Scientist: The target is a co-chaperone DjlA N-terminal domain-containing protein from Spirosomataceae, and the binder is a 68-residue minibinder.

Target: MLAFYQQLGKVFYGIAHVDGTVRFDEVEKLDTIVKNHWLPLEDTFDEFDTDSAYQIEIVFSWLNENDWDQSSILSDFKDYIKEHPKLFSKANRQLIYDTAEQIAESFHGMNKKEKSYLIELGHLLDD

Starting binder: LEEEYFEVKEEFDENFSKFTILQEEYKKTDPSDKEKRKEIKEKIREQIKKLIELMRKLKSLREKIKNQ

The two are predicted to dock like this:
Amino acid sequence: MLAFYQQLGKVFYGIAHVDGTVRFDEVEKLDTIVKNHWLPLEDTFDEFDTDSAYQIEIVFSWLNENDWDQSSILSDFKDYIKEHPKLFSKANRQLIYDTAEQIAESFHGMNKKEKSYLIELGHLLDD
Amino acid sequence: LEEEYFEVKEEFDENFSKFTILQEEYKKTDPSDKEKRKEIKEKIREQIKKLIELMRKLKSLREKIKNQ
């Protein structure tokens, strides 16, 4: 559970950075989605009473500020899903994919690298 | 302006490291030691609040630098 929002921060950094550069539009899209869709779900993860879903943005920001290599992100995410299946309800899987897709579409539509990333992410979430 | 950005970034990175250390401490704490786990959770919560503050400062400073 502590790592759940952090893994999401990594995954969303992966789609935003897949071209080598994180765009402002992608950062703004993530901020909007966290506020509108992830923060309202926080009551479901009652361990850290306030602002826990902001961990998505915190980890994203740290990875971006440090130009983190995104190449292992999805393989690490696959292992995390396997270890924590209860956290990946159908609703959570859909929200994760939709968030990544919206980030990919936020800057001039979706290119080949972003499409490839989303296909792989979709496979991991459908499993 | 750039000087302020790097000062805030350094503080953000330092506090992110503290946050990571607290999470590892939590993982290593025996689940039956409820008092110790509660203490660490409170520290983690305070660290999250600080990181949110610093993240918002970094975002604001990035916008100002971009608009120069």
């Amino acid at each position: 559970m502590l790592a759940f929002y952090q893994q999401l921060g990594k995954v969303f950094y992966g789609i935003a950075h897949v071209d080598g550069t994180v765009r402002f539009d992608e950062v703004e899209k993530l901020d909007t989605i966290v506020k509108n869709h992830w923060l309202p779900l926080e009551d479901t993860f009652d361990e850290f009473d306030t602002d826990s879903a902001y961990q998505i943005e915190i980890v994203f920001s740290w990875l971006n500020e440090n130009d983190w290599d995104q190449s292992s992100i999805l393989s690490d995410f696959k292992d995390y899903i396997k270890e924590h299946p209860k956290l990946f309800s159908k609703a959570n899987r859909q929200l994760i994919y939709d968030t990544a897709e919206q980030i990919a579409e936020s800057f001039h539509g979706m290119n080949k690298k972003e499409k490839s990333y989303l296909i792989e992410l979709g496979h991991l979430l459908d499993d | 302006l750039e000087e302020e950005y790097f000062e805030v970034k350094e503080e953000f990175d330092e506090n992110f490291s503290k946050f990571t250390i607290l999470q590892e401490e939590y993982k290593k704490t025996d689940p039956s030691d409820k008092e110790k786990r509660k203490e660490i959770k409170e520290k983690i919560r305070e660290q999250i609040k600080k990181l949110i503050e610093l993240m918002r400062k970094l975002k604001s400073l990035r916008e100002k630098i971009k608009n120069q």

How does the binder sit?

Colleague: Its two helices lie against a mostly helical surface. Binder Phe12, Phe16, Leu51 and Met55 cover the target's Ile58, Val59, Ser61 and Trp62, while binder Tyr5, Lys9, Leu58 and Arg62 gather around target Glu65. All structures and outcomes here are model predictions, untested by experiment.

Scientist: What happens with Asp13 to Tyr and Lys41 to Leu in the binder? Asp13 hydrogen-bonds to target Asn66, and Lys41 rests on target Phe48.

Colleague: Predicted binding is much weaker, and the model cannot place the binder reliably. A bulky ring may fit poorly beside Asn66, but either change could be responsible.

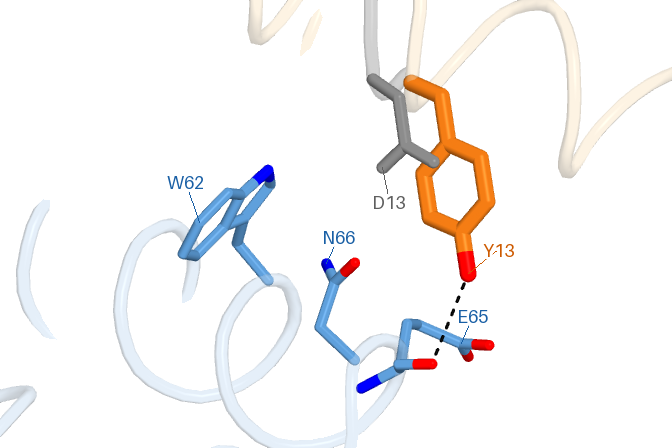
Asp13 to Tyr near Trp62, Glu65 and Asn66, with the old side chain gray, the new one orange and target residues blue. The close-ups each come from a single predicted structure, whose polar contacts are dashed; some don't hold up in repeat predictions, and the text doesn't count them.

Scientist: And Asp13 to Asn, with Gln23 to Thr? Gln23 hydrogen-bonds to target Gln6.

Colleague: This ranks better and becomes the working design. Asn13 hydrogen-bonds to target Trp62 as well as Asn66, while Thr23 only grazes Gln6. A neutral amide, able to donate and accept hydrogen bonds, may suit this spot, though the changes are not separated.

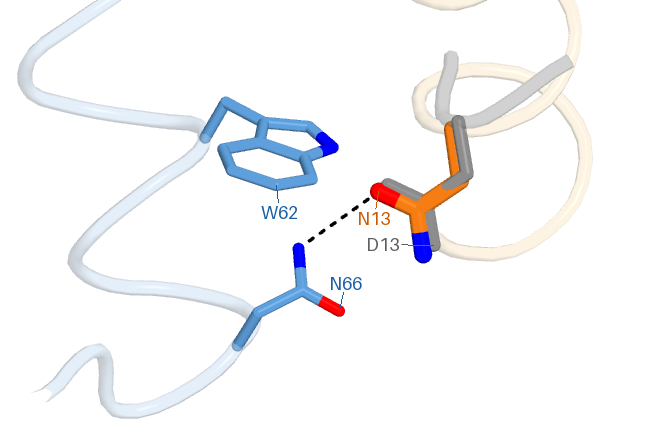
Asp13 to Asn beside target Trp62 and Asn66.

Scientist: What about Pro31 to Leu, in the binder's loop, with no lasting target contact?

Colleague: The ranking is essentially unchanged, so proline stays. Leucine makes no lasting contact either, probably being too far away to matter.

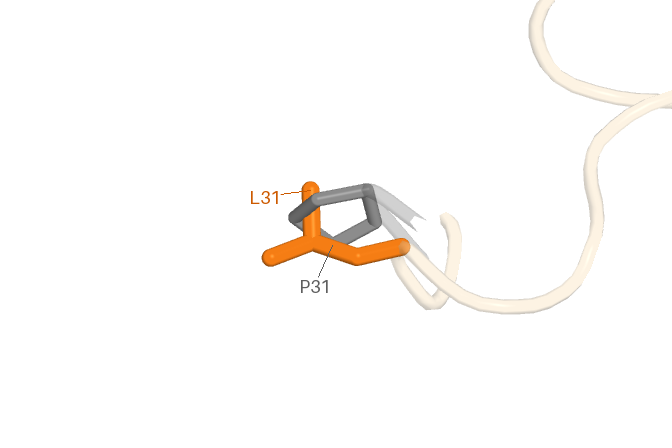
Pro31 to Leu, with no target residue close enough to draw.

Scientist: Phe16 lies against target Ile58, Val59 and Trp62. How does Phe16 to Arg fare?

Colleague: The modelled interaction gets far weaker. Arginine keeps Trp62 but loses Ile58 and Val59. A flexible, charged side chain is presumably a poor substitute for a flat ring on this hydrophobic patch.

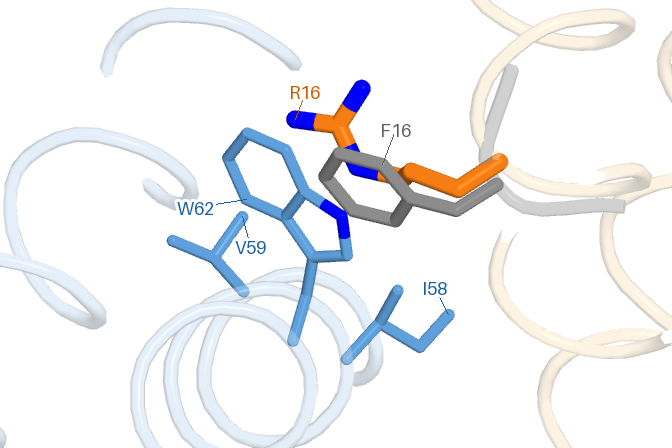
Phe16 to Arg near target Ile58, Val59 and Trp62.

Scientist: Consider Phe12 to Gly, Phe16 to Tyr, Ile52 to Lys and Arg62 to Met. Besides Phe16's patch, these involve Phe12's packing on target Ser61 and Trp62, Ile52's on target Tyr54, and Arg62's salt bridge to target Glu65.

Colleague: That design is far less likely to bind, by the model, and has no dependable pose. Glycine removes a ring and tends to loosen helices, and methionine cannot form the salt bridge, but no single cause stands out.

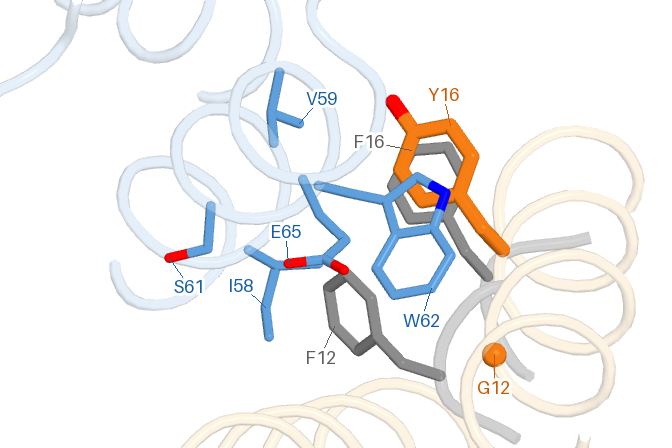
Phe16 to Tyr and Phe12 to Gly near target Ile58, Val59, Ser61, Trp62 and Glu65.

Scientist: Suppose we combine Phe16 to Glu, on that hydrophobic patch, with Lys41 to Arg, against target Phe48?

Colleague: It ranks far worse, and its placement is uncertain. Burying a carboxylate is costly, so I suspect position 16, especially given the arginine result there. The change at 41 is not isolated, however.

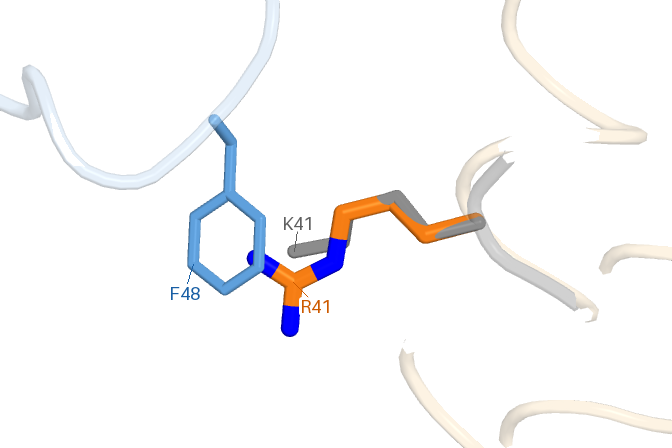
Lys41 to Arg near target Phe48, with the variant laid onto the earlier design's pose.

Scientist: Take Phe19 to Met, Lys49 to Phe, Leu51 to Met and Arg56 to Met. On the target, Phe19 touches Gln6 and Gln55, Leu51 touches Ile58, and Lys49 and Arg56 just brush Asp51 and Tyr54, respectively.

Colleague: Predicted binding is weaker. Met19 keeps only Gln55, Phe49 leans on Asp51, Met51 still meets Ile58, and Met56 has no persistent partner. Flexible methionines may pack less snugly, though the blame cannot be divided.

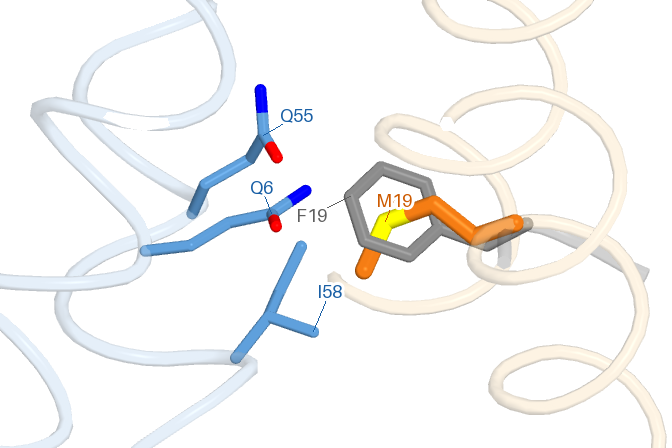
Phe19 to Met near target Gln6, Gln55 and Ile58.

Scientist: How about Tyr5 to Trp, Ile48 to Glu, Glu63 to Asp and Lys66 to Arg? Tyr5 hydrogen-bonds to target Glu65, and Ile48 contacts target Gln55. Lys66 rests on target Phe24, which Glu63 skims.

Colleague: The design ranks worse. Glu48 gains a hydrogen bond to Gln55, but Trp5 loses the one to Glu65, Asp63 loses contact, and Arg66 hardly reaches Phe24. The new bond may not repay those losses.

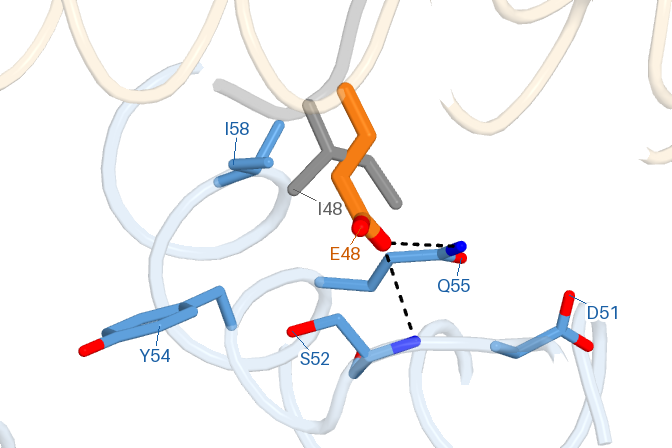
Ile48 to Glu among target Asp51, Ser52, Tyr54, Gln55 and Ile58.

Scientist: And Phe12 to Pro, Phe16 to Ile, Ile52 to Met and Leu58 to Arg? The phenylalanines share target Trp62, Ile52 meets target Tyr54, and Leu58 lies against target Glu65.

Colleague: By the model, binding is much less likely, with no trustworthy pose. Both rings are gone and proline disrupts helices, either of which could account for it.

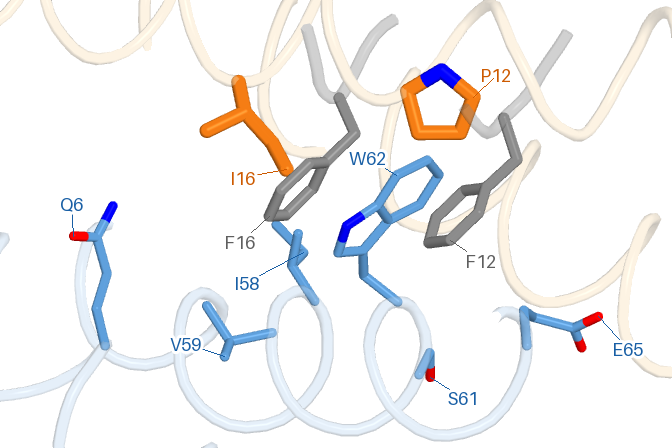
Phe16 to Ile and Phe12 to Pro near target Ile58, Val59, Ser61 and Trp62.

Scientist: The binder's Arg45 touches target Phe48 and forms a salt bridge with target Asp49. What does Arg45 to Lys do?

Colleague: The modelled interaction stays about the same, and arginine is kept. Lysine reproduces both the packing and the salt bridge, as one might expect from another long, positive side chain.

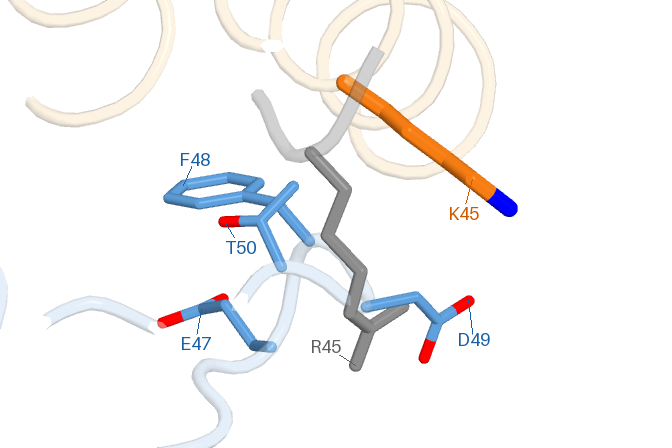
Arg45 to Lys beside target Phe48 and Asp49.

Scientist: What about Leu51 to Tyr, where leucine sits against target Ile58?

Colleague: This change alone makes predicted binding far weaker, leaving no reliable pose. The space beside Ile58 probably cannot take a larger, rigid ring with a polar tip.

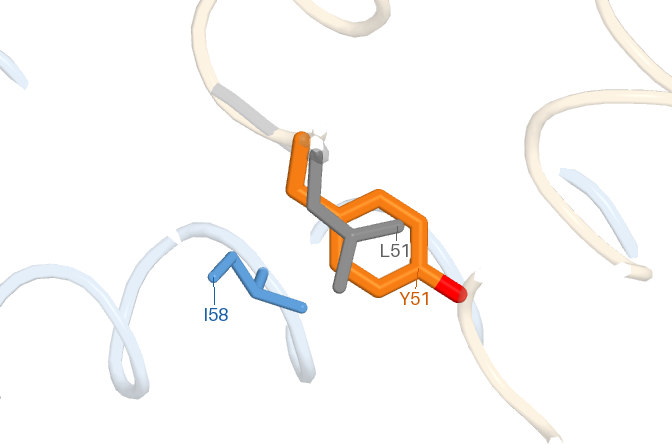
Leu51 to Tyr next to target Ile58.

Scientist: Phe12 covers target Ser61 and Trp62, and Phe19 meets target Gln6 and Gln55. What follows from Phe12 to Ala with Phe19 to Leu?

Colleague: The pair ranks far worse, and the model finds no convincing placement. Both side chains shrink, plausibly leaving gaps, though their separate effects are unknown.

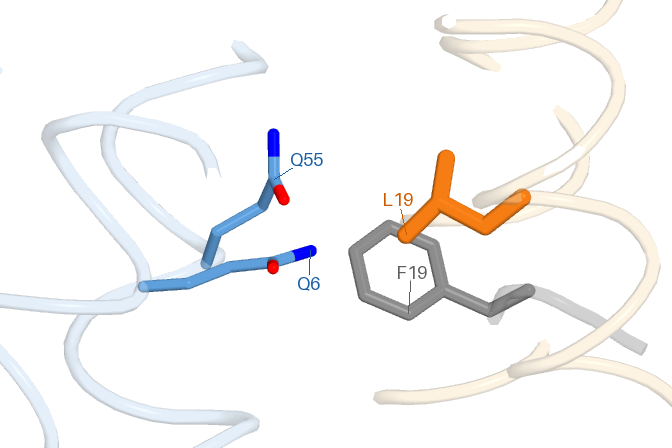
Phe19 to Leu near target Gln6 and Gln55.

Scientist: And Phe19 to Trp with Leu51 to Tyr, at the contacts with target Gln6, Gln55 and Ile58?

Colleague: The modelled interaction is much weaker, with the pose unresolved. Tyr51 does that by itself, so we learn little about tryptophan at 19.

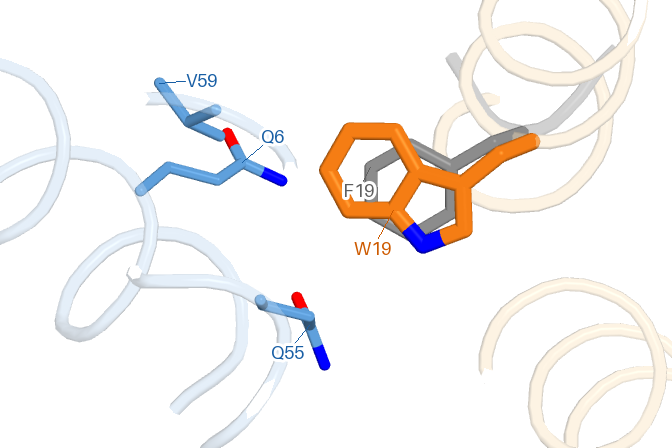
Phe19 to Trp near target Gln6, Gln55 and Val59.

Scientist: Lys9 lies along target Glu65 and hydrogen-bonds to its backbone. How does Lys9 to His compare?

Colleague: It ranks worse. Histidine keeps both interactions, so the local contacts don't explain the drop, although binder Lys59 loses a salt bridge to target Glu57. Giving up positive charge near Glu65 may contribute.

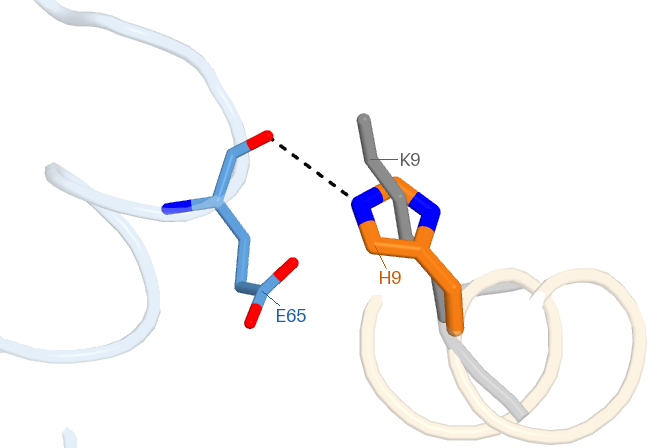
Lys9 to His beside target Glu65.

Scientist: Leu58 also rests on target Glu65. What about Leu58 to Tyr?

Colleague: Predicted binding becomes much weaker. Tyrosine still touches Glu65, but binder Tyr5 and Lys9 lose their hydrogen bonds there, as does Asn13 with target Asn66. The ring seems to crowd this polar network, and a new salt bridge from Lys9 to Glu65 does not make up for it.

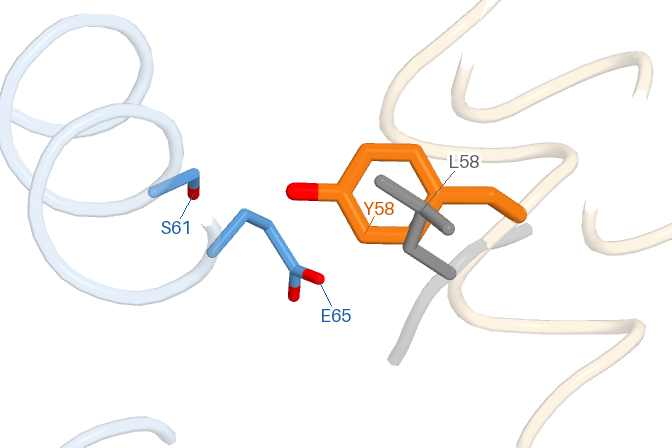
Leu58 to Tyr near target Ser61 and Glu65.

Scientist: Arg56 makes only glancing contact with target Tyr54. What does Arg56 to Tyr give?

Colleague: The modelled interaction gets stronger, and this is now the working design. Tyr56 packs against target Lys35 and Tyr54. Its ring probably fills unused space, and it also removes a positive charge near Lys35.

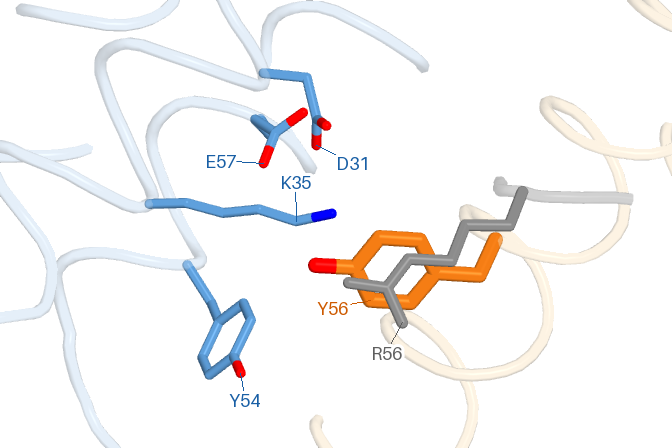
Arg56 to Tyr among target Asp31, Lys35, Tyr54 and Glu57.

Scientist: What about Lys9 to Asn, at that backbone hydrogen bond with target Glu65?

Colleague: The model finds it less likely to bind. Asn9 still hydrogen-bonds to Glu65, but binder Leu58 loses that residue, and Asn13 loses its bond to target Asn66. Together with histidine, this suggests that lysine's reach or charge matters.

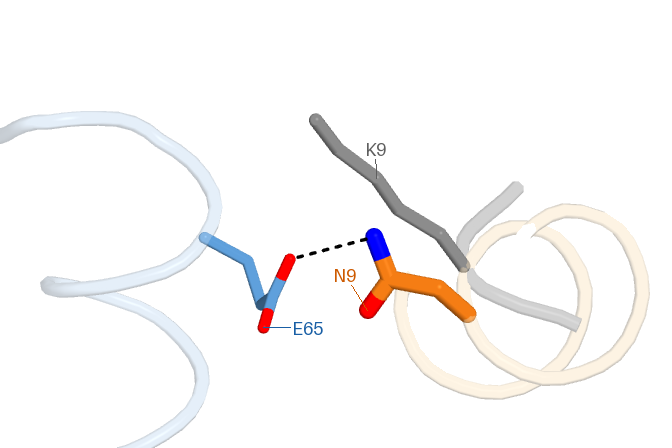
Lys9 to Asn beside target Glu65.

Scientist: Consider Thr20 to Met, Lys41 to Met, Lys59 to Gln and Glu63 to Arg. Thr20 has no regular partner, and Lys41 touches target Glu47 and Phe48. Lys59 now pairs with target Glu28 and Asp31 but sits near target Lys35, while Glu63 rests on target Phe24.

Colleague: Predicted binding is stronger, making this the working design. On the target, Met20 brushes Gln6, Met41 packs against Leu2, and Gln59 meets Val27. Arg63 keeps Phe24 and forms a salt bridge with Glu28. Pairing with Glu28 from 63 while removing the repulsion at 59 may help, but the credit belongs to the whole set.

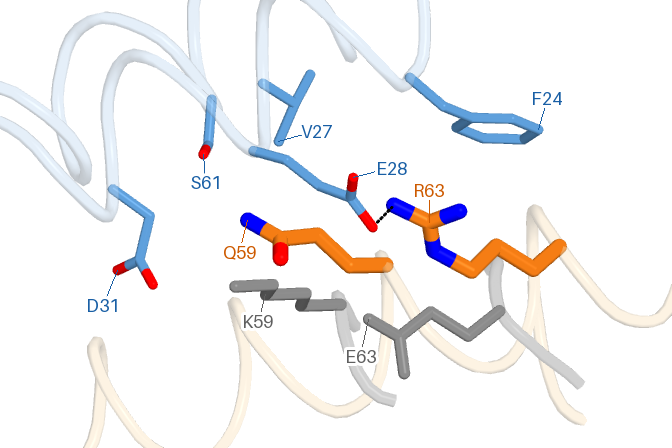
Lys59 to Gln and Glu63 to Arg near target Phe24, Val27, Glu28 and Asp31.

Scientist: And Arg45 to Asn, with arginine now simply resting against target Asp49?

Colleague: The ranking hardly moves, so arginine stays. Asn45 only skims target Phe48, Thr50 and Ser52, suggesting that this loop contact contributes little.

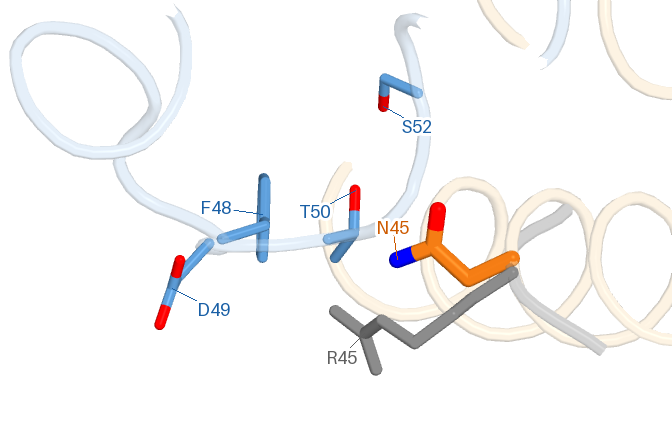
Arg45 to Asn near target Phe48, Asp49, Thr50 and Ser52.

Scientist: Which design is best overall?

Colleague: The one carrying Asp13 to Asn, Thr20 to Met, Gln23 to Thr, Lys41 to Met, Arg56 to Tyr, Lys59 to Gln and Glu63 to Arg. It ranks far better than the start, with a confidently predicted interface in which Tyr56 hydrogen-bonds to target Asp31 and Lys35.

Final binder: LEEEYFEVKEEFNENFSKFMILTEEYKKTDPSDKEKRKEIMEKIREQIKKLIELMYKLQSLRRKIKNQ

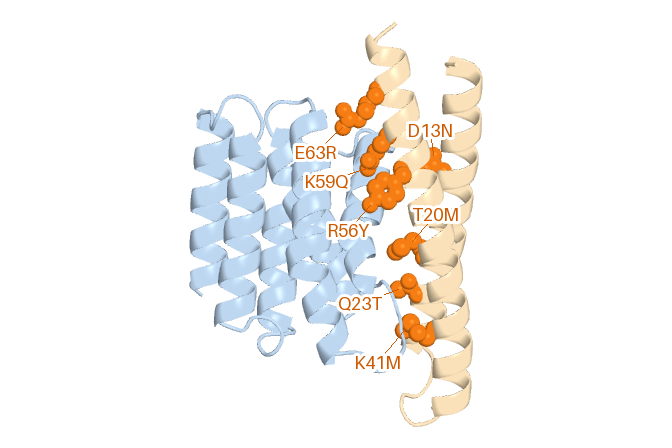
The final complex, with the target pale blue, the binder pale orange and side chains that differ from the start as orange spheres.

Scientist: So what does this target want from a binder?

Colleague: The predictions favor hydrophobic cover over target Ile58, Val59 and Trp62, using binder Phe16 and Leu51, with Phe12 and Phe19 alongside, although those two are only changed in combination. Around target Glu65, they favor the binder's Tyr5, long positive Lys9, compact Leu58 and salt-bridging Arg62.

Toward the edges, tyrosine at binder position 56 is the clearest single gain. Asn13 beside target Trp62 and Asn66, Met41 against target Leu2, neutral Gln59, and Arg63 facing target Glu28 are favored as parts of combined changes. Binder positions 31 and 45 appear tolerant.

The predictions argue against charge at binder position 16, tyrosine at 51 or 58, shorter neutral side chains at 9, and stripping away the rings that cover the target's hydrophobic patch.